# Fitting a minibinder to a DUF7352 protein

How does a helical binder grip a surface that mixes greasy side chains, opposite charges and backbone groups able to form hydrogen bonds? Covering nonpolar atoms can pay, but a polar group stripped of water needs a new partner. That is the problem posed by this site on a DUF7352 domain-containing protein from Micrococcaceae. Every structure and binding effect described here comes from computation, with none measured.

Target sequence: MNRRIYRYELKVNDQAHEIPSGKIVHFTEYRNKHITHEHDRVEVWVEAQLDGDTWRAKTMGNQRVQVFGTGQRIPENAEHIASCLADRLVWHLYRFPEPPAGANQC

Starting binder, 85 residues: SDEDERRLKEASKELDRAMDDFERRLEKIRKRKSKGSRKEGKKLMKEFEKRLEKVGEISGGQLSRVFIRIVALNFGNRLQDVLDQ

Here is the predicted structure of the unmutated complex.
Amino acid sequence: MNRRIYRYELKVNDQAHEIPSGKIVHFTEYRNKHITHEHDRVEVWVEAQLDGDTWRAKTMGNQRVQVFGTGQRIPENAEHIASCLADRLVWHLYRFPEPPAGANQC
Amino acid sequence: SDEDERRLKEASKELDRAMDDFERRLEKIRKRKSKGSRKEGKKLMKEFEKRLEKVGEISGGQLSRVFIRIVALNFGNRLQDVLDQ
Repeated sequence: MNRRIYRYELKVNDQAHEIPSGKIVHFTEYRNKHITHEHDRVEVWVEAQLDGDTWRAKTMGNQRVQVFGTGQRIPENAEHIASCLADRLVWHLYRFPEPPAGANQC
Repeated sequence: SDEDERRLKEASKELDRAMDDFERRLEKIRKRKSKGSRKEGKKLMKEFEKRLEKVGEISGGQLSRVFIRIVALNFGNRLQDVLDQ
């Protein structure tokens, strides 16, 4: 099994983001915030599984995640993954479950 | 662009000032809690929300409205906790 840690930046907005499936091993403020001043970005690190061991290998699958702040309503079906304190703000990372197979088919 | 970077830097400075001012005034309310604290807190929150709107405007919309709302909710919750003590 081939695994690698990749870093993903998420814009804090009303949208869920797709990132590779895998264990979320870190959640924190955007590392370049002090340079870019983009206070509405956060960073996640994913231990993603790859389909091979070459430079052409690809991540296997996606997960949907969304960032919420303290006090925001959390959707019923979202699962808490991590929280962090960054620059006087508390951020909460949630994951949405995959839709059941055939949910929109008859 | 260079203009976008300058706007974000200016917005970041104003955001830091707004947060610093809020935290300083919140601590005064905590230490001197009195009959007028809820009125003082309401004024503080209204002024803070105005400053946050200015931060968004200074940024040219590059700081999302969702982020601005999260900051307001977070700091509003801190204020409410102090007032409920």

At the start, the binder's first helix faces the target's His37, His39 and Arg88. A binder loop runs past the target's Lys11 and Val12, and the third helix lies against its Leu89 and Trp91. Each round alters the parent, the best design so far. Changes come in pairs, which makes their separate effects hard to tell apart.

## Round 1: positions 16 and 64

Arginine in place of Asp16, with glutamine in place of Ser64, is predicted to be neutral. On the first helix, Arg16 pairs with the target's Asp87 but sits near its Arg88, exchanging one repulsion for another. In the loop, Gln64 leans on the target's Lys11 and gives up serine's hydrogen bonds to Val12 and Asp40. The parent stays.

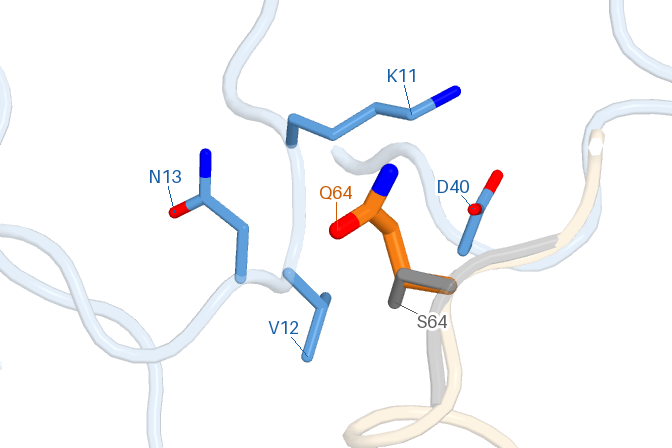
Glutamine in place of Ser64 near target Lys11, Val12 and Asp40, with the old side chain gray, the new orange and the target blue. These views use one predicted model apiece and draw its polar contacts as dashes; a bond that most other predictions lack is treated as absent in the text.

## Round 2: positions 66 and 74

With threonine in place of Val66 and glutamine in place of Asn74, both on the third helix, the design is more likely to bind, by the model. Threonine keeps valine's shape and adds a hydrogen bond to the target's Asp14, which also gains a salt bridge from binder Arg69. Asn74 only grazed the target, whereas the longer glutamine lies against Thr70 and Leu89 and hydrogen-bonds to the Val90 backbone. Either change could be responsible, and both carry forward.

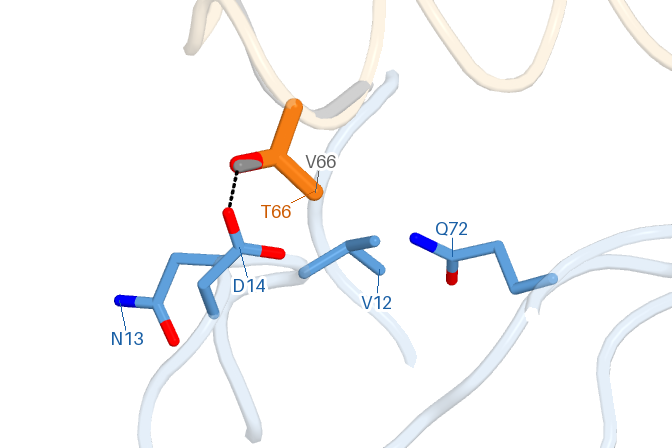
Threonine in place of Val66 beside target Val12, Asn13 and Asp14.

## Round 3: positions 16 and 66

Glutamate in place of Asp16 and alanine in place of Thr66 are together predicted to be harmless. Glutamate, like aspartate, attracts the target's Arg88 while sitting near its Asp87. Alanine loses the target's Val12 and the hydrogen bond to Asp14, which suggests that bond is dispensable. The parent is kept.

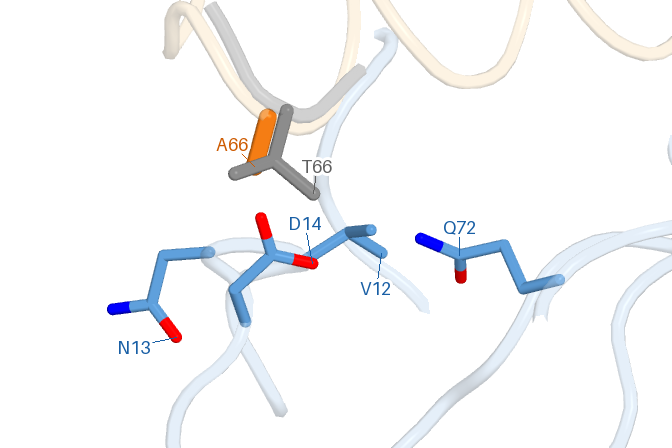
Alanine in place of Thr66 beside target Val12, Asn13 and Asp14.

## Round 4: positions 12 and 67

Leucine in place of Ser12, with threonine in place of Phe67, is predicted to destabilize the complex severely, and the pair is dropped. No reliable binding arrangement emerges, so only the old contacts offer clues. Ser12, on the first helix, hydrogen-bonds to the target's His39, which a leucine side chain cannot do. Phe67, on the third, spans the target's His39, Asp40, Leu89 and Trp91, probably too broad a patch for threonine.

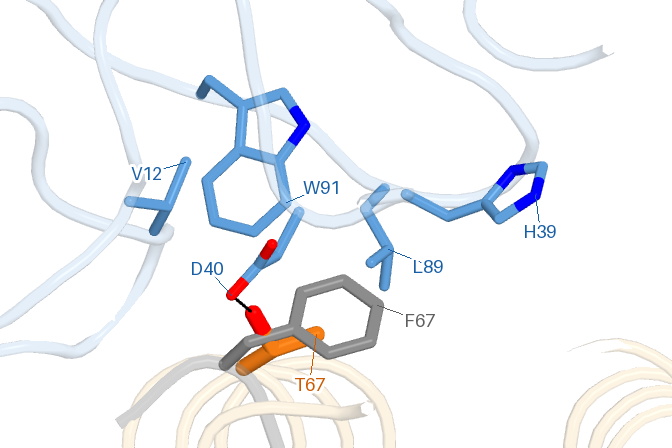
Threonine in place of Phe67, with target His39, Asp40, Leu89 and Trp91.

## Round 5: positions 67 and 74

The model sees little difference with tyrosine in place of Phe67 and methionine in place of Gln74. Tyrosine keeps an aromatic ring against the target's Trp91, gaining Val12 and losing Leu89. Methionine forfeits the hydrogen bond to the target's Val90 but reaches Gly69 and Trp91, perhaps compensating through nonpolar contact. Neither is adopted.

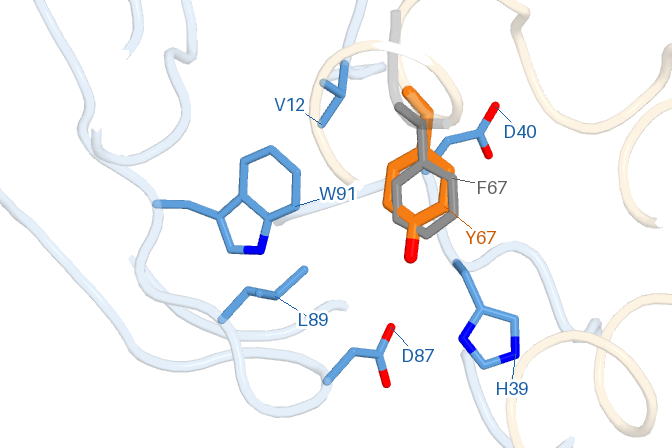
Tyrosine in place of Phe67 among target Val12, His39, Leu89 and Trp91.

## Round 6: positions 12 and 66

Aspartate in place of Ser12, alongside isoleucine in place of Thr66, is predicted to be deleterious. Asp12 hydrogen-bonds to the target's His37 and His39, though sheltering its charge from water may be costly. Ile66 cannot hydrogen-bond to the target's Asp14, and binder Arg69 loses its salt bridge there. The parent stands.

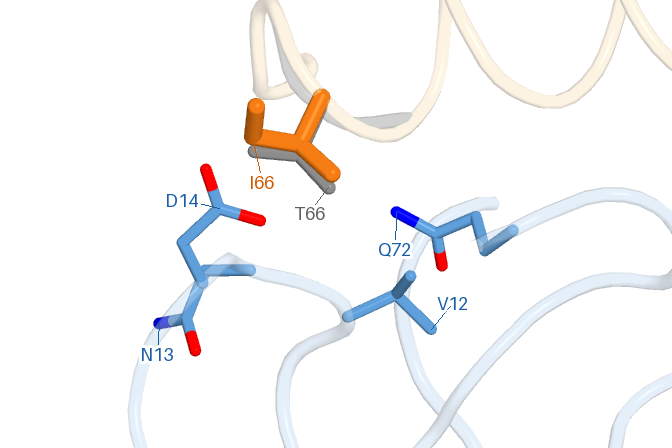
Isoleucine in place of Thr66 near target Asn13 and Asp14.

## Round 7: positions 19 and 20

Valine in place of Met19 and phenylalanine in place of Asp20 leave the design less likely to bind, by the model. On the first helix, the shorter valine still meets the target's Arg88 but misses Leu89. Phenylalanine finds no lasting partner, and the salt bridges from binder positions 16 and 20 to Arg88 vanish, plausibly leaving that charge less well matched. Both changes are discarded.

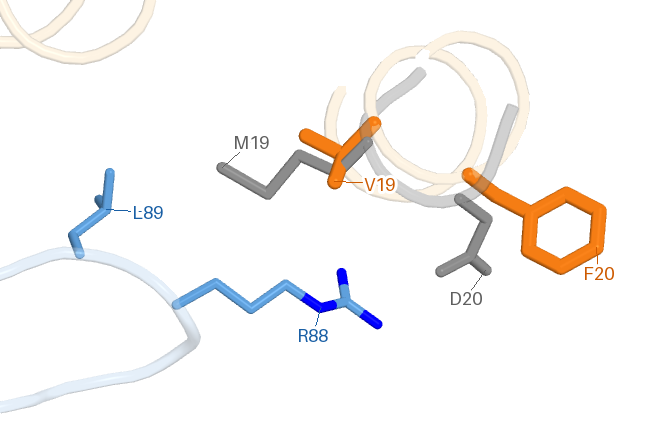
Valine in place of Met19 and phenylalanine in place of Asp20, with target Arg88 and Leu89.

## Round 8: positions 8 and 70

Phenylalanine in place of Leu8, with valine in place of Ile70, is predicted to be harmful. On the third helix, valine retains isoleucine's contacts with the target's Gly69, Gln72 and Trp91. Leu8 hardly met the target, while Phe8 reaches its Asp40. Binder Lys9 and Ser12 lose their hold on His37 and His39 respectively, so the ring may displace the first helix. The parent remains.

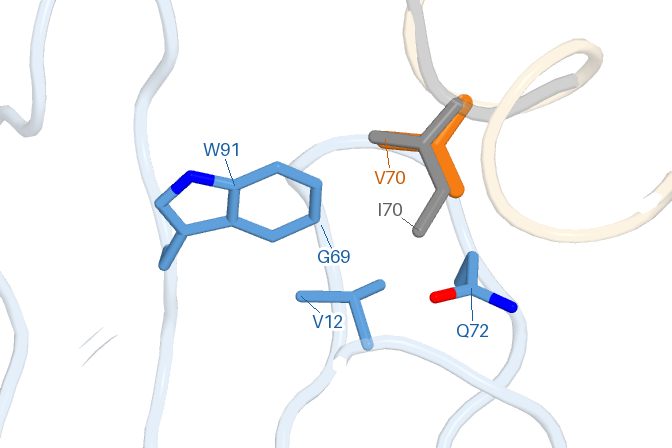
Valine in place of Ile70 near target Gly69, Gln72 and Trp91.

## Round 9: positions 66 and 74

Proline in place of Thr66 and asparagine in place of Gln74 are predicted to destabilize the complex. Proline loses the target's Val12 and the hydrogen bond to Asp14. Asparagine, a carbon shorter than glutamine, seems unable to reach the target's Val90 backbone and only skims its neighbors. The pair is set aside.

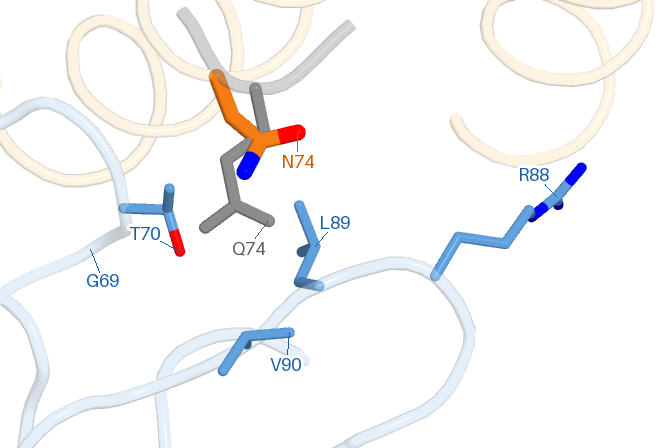
Asparagine in place of Gln74 near target Thr70, Leu89 and Val90.

## Round 10: positions 23 and 73

The prediction is neutral for asparagine in place of Glu23 with methionine in place of Leu73. The first helix gives up Glu23's salt bridge to the target's Arg88, while on the third, methionine settles closer to the target's Gly71 and Gln72. These effects may cancel, or both may be small. The parent is unchanged.

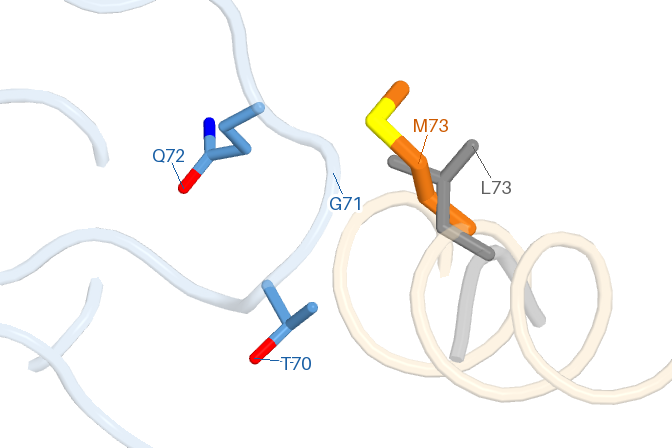
Methionine in place of Leu73 beside target Gly71 and Gln72.

## Round 11: positions 12 and 74

Given glutamate in place of Ser12 and threonine in place of Gln74, the design is far less likely to bind, by the model. The complex is too uncertain to reveal new contacts. Glutamate may crowd the target's His37 and His39, and threonine is probably too short to reach its Val90 backbone. Neither change is kept.

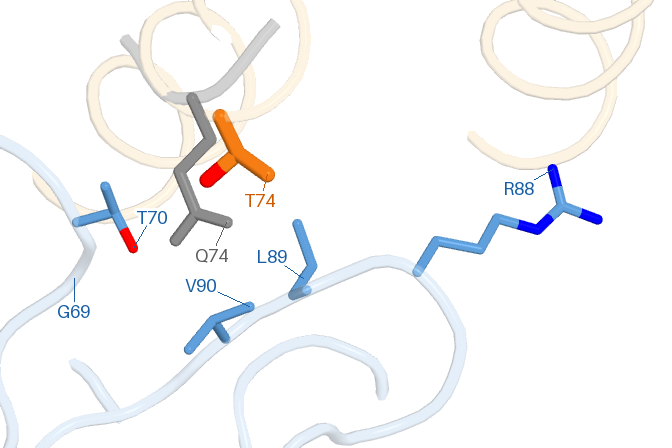
Threonine in place of Gln74, with target Thr70, Leu89 and Val90.

## Round 12: positions 15 and 69

Serine in place of Leu15, paired with proline in place of Arg69, is predicted to be deleterious. The first helix loses leucine's contact with the target's His39, and the third loses arginine's salt bridge to its Asp14. Neither replacement engages the target steadily, and proline, lacking a backbone amide hydrogen, may also distort the helix. The parent holds.

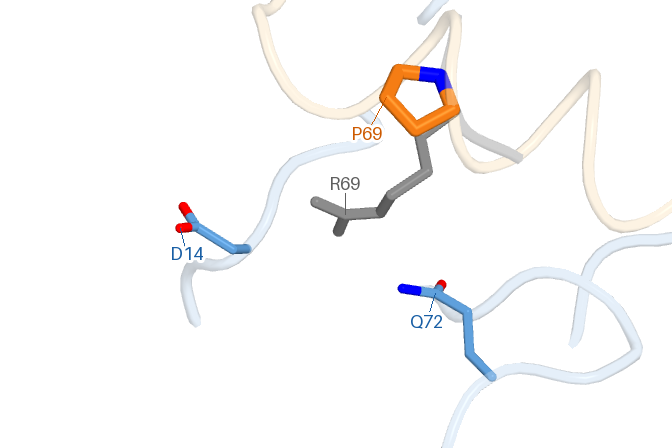
Proline in place of Arg69 near target Asp14 and Gln72.

## Round 13: positions 16 and 70

Serine in place of Asp16 and serine in place of Ile70 are together predicted to be beneficial. Ser16 sheds both the repulsion from the target's Asp87 and the salt bridge to its Arg88. Ser70 keeps the target's Trp91 but lets go of Gly69 and Gln72. Removing a conflicted charge may help, though the contacts do not fully explain the gain. This design becomes the parent.

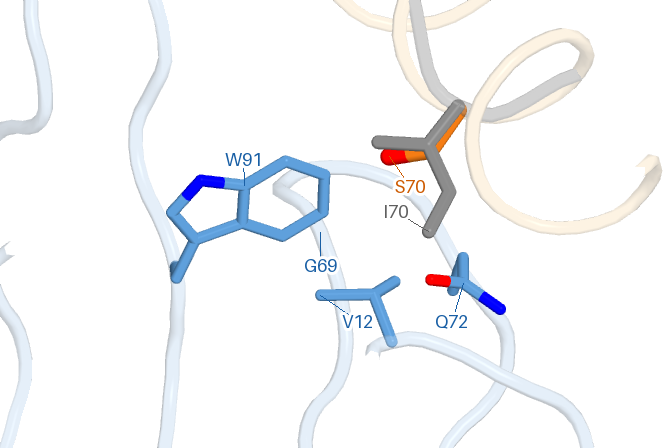
Serine in place of Ile70 near target Gly69, Gln72 and Trp91.

## Round 14: positions 12 and 78

With asparagine in place of Ser12 and leucine in place of Arg78, the predicted effect is harmful. Asparagine stays against the target's His37 and His39, now hydrogen-bonding to the His39 backbone. On the third helix, leucine offers nothing to replace arginine's hydrogen bond to the target's Arg88 backbone. The pair is rejected.

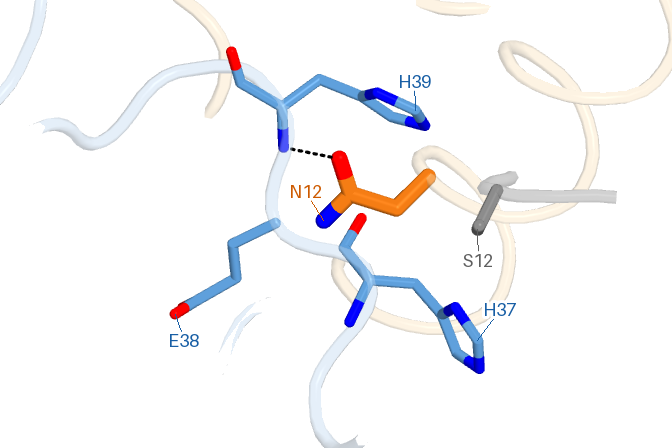
Asparagine in place of Ser12 beside target His37, Glu38 and His39.

## Round 15: positions 20 and 74

Glutamine in place of Asp20, with methionine in place of Gln74, makes binding less likely, by the model. Gln20 touches the target's Arg88 without a salt bridge, and Met74 again trades a backbone hydrogen bond for wider contact. Since methionine was tolerated in round 5, the lost charge is the likelier cause, although the parent and partner change differ. Neither carries forward.

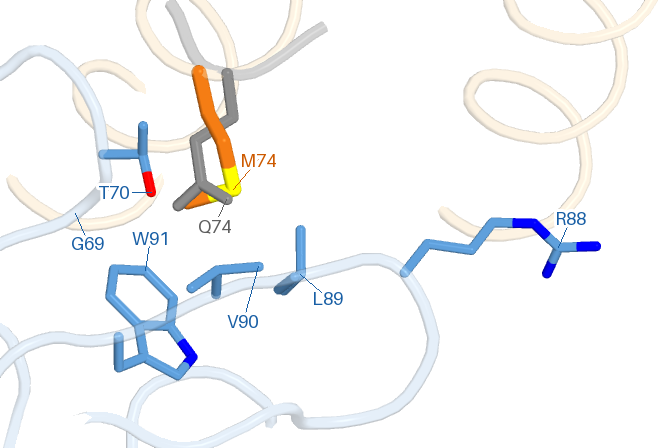
Methionine in place of Gln74 among target Thr70, Leu89, Val90 and Trp91.

## Round 16: positions 12 and 63

Asparagine in place of Ser12 and isoleucine in place of Leu63 are predicted to be harmless. Asn12 again bonds to the target's His39 backbone, while Ile63, in the loop, withdraws from that histidine and only brushes Asp40. Asparagine's tolerance here suggests that losing Arg78 drove the setback in round 14. The parent stays.

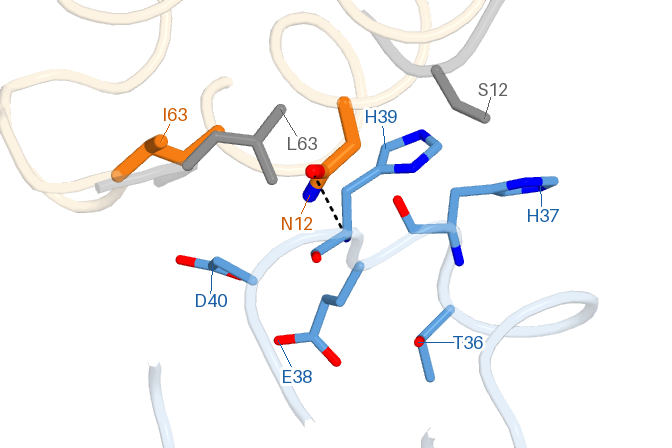
Asparagine in place of Ser12 and isoleucine in place of Leu63, with target His37, His39 and Asp40.

## Round 17: positions 63 and 73

Isoleucine in place of Leu63, with glutamine in place of Leu73, leaves the design about as likely to bind, by the model. Isoleucine again loosens contact with the target's His39 and Asp40, and glutamine keeps its Gly71 but loses Gln72. Both positions appear forgiving, and the parent is retained.

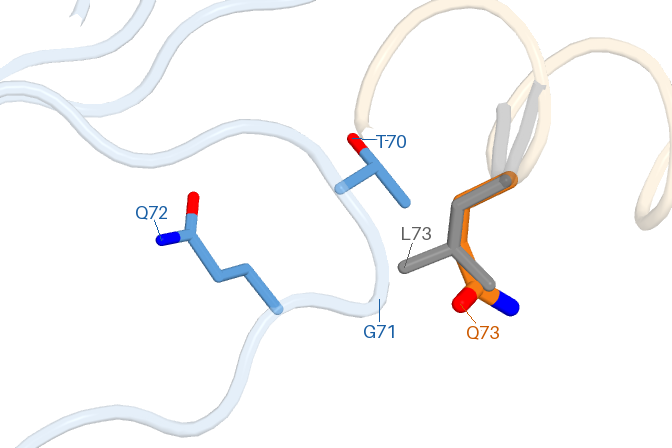
Glutamine in place of Leu73 beside target Thr70, Gly71 and Gln72.

## Round 18: positions 26 and 62

Methionine in place of Leu26 and lysine in place of Gln62 are predicted to stabilize the complex. Position 26, on the first helix, has no persistent target contact before or after. Loop residue 62 keeps its backbone hydrogen bond to the target's Lys11. Binder Leu8 now rests against the target's His37, but the contacts leave the gain largely unexplained. Both changes are kept.

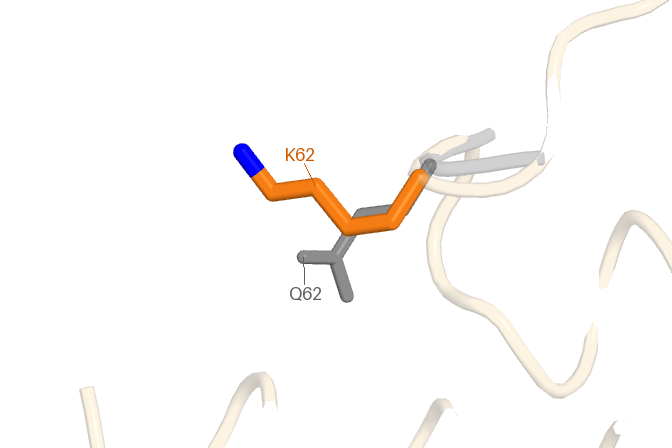
Lysine in place of Gln62, with no target residue close enough to draw.

## What the target wants from a binder

The best design combines the changes from rounds 2, 13 and 18. It is far more likely to bind than the start, by the model, and its interface is predicted with confidence.

Final sequence: SDEDERRLKEASKELSRAMDDFERRMEKIRKRKSKGSRKEGKKLMKEFEKRLEKVGEISGGKLSRTFIRSVALQFGNRLQDVLDQ

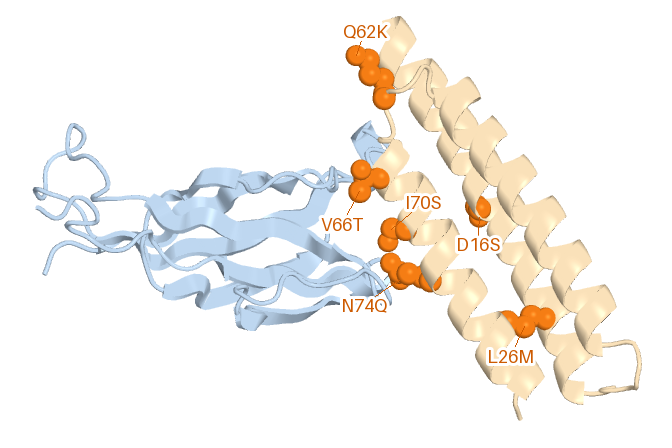
The final complex, with the target pale blue, the binder pale orange and side chains that differ from the start as orange spheres.

On the binder's first helix, the predictions favor a compact, uncharged polar residue at 12 and leucine at 15, facing the target's histidines. They favor methionine at 19 and an acid at 20 beside the target's Arg88, while position 16 needs no charge. The loop at 62 to 64 contributes hydrogen bonds involving the backbone.

On the third helix, they favor a small residue such as threonine at 66 and an aromatic ring at 67 against the target's Trp91, with serine sufficient at 70. Position 74 suits a long side chain, and Gln74 and Arg78 both satisfy target backbone groups.

Because the changes were paired, the warnings are inferences: avoid leucine or an acid at 12, a bulky ring at 8, a short residue at 67 or 74, proline in the third helix, and the loss of Asp20 or Arg78.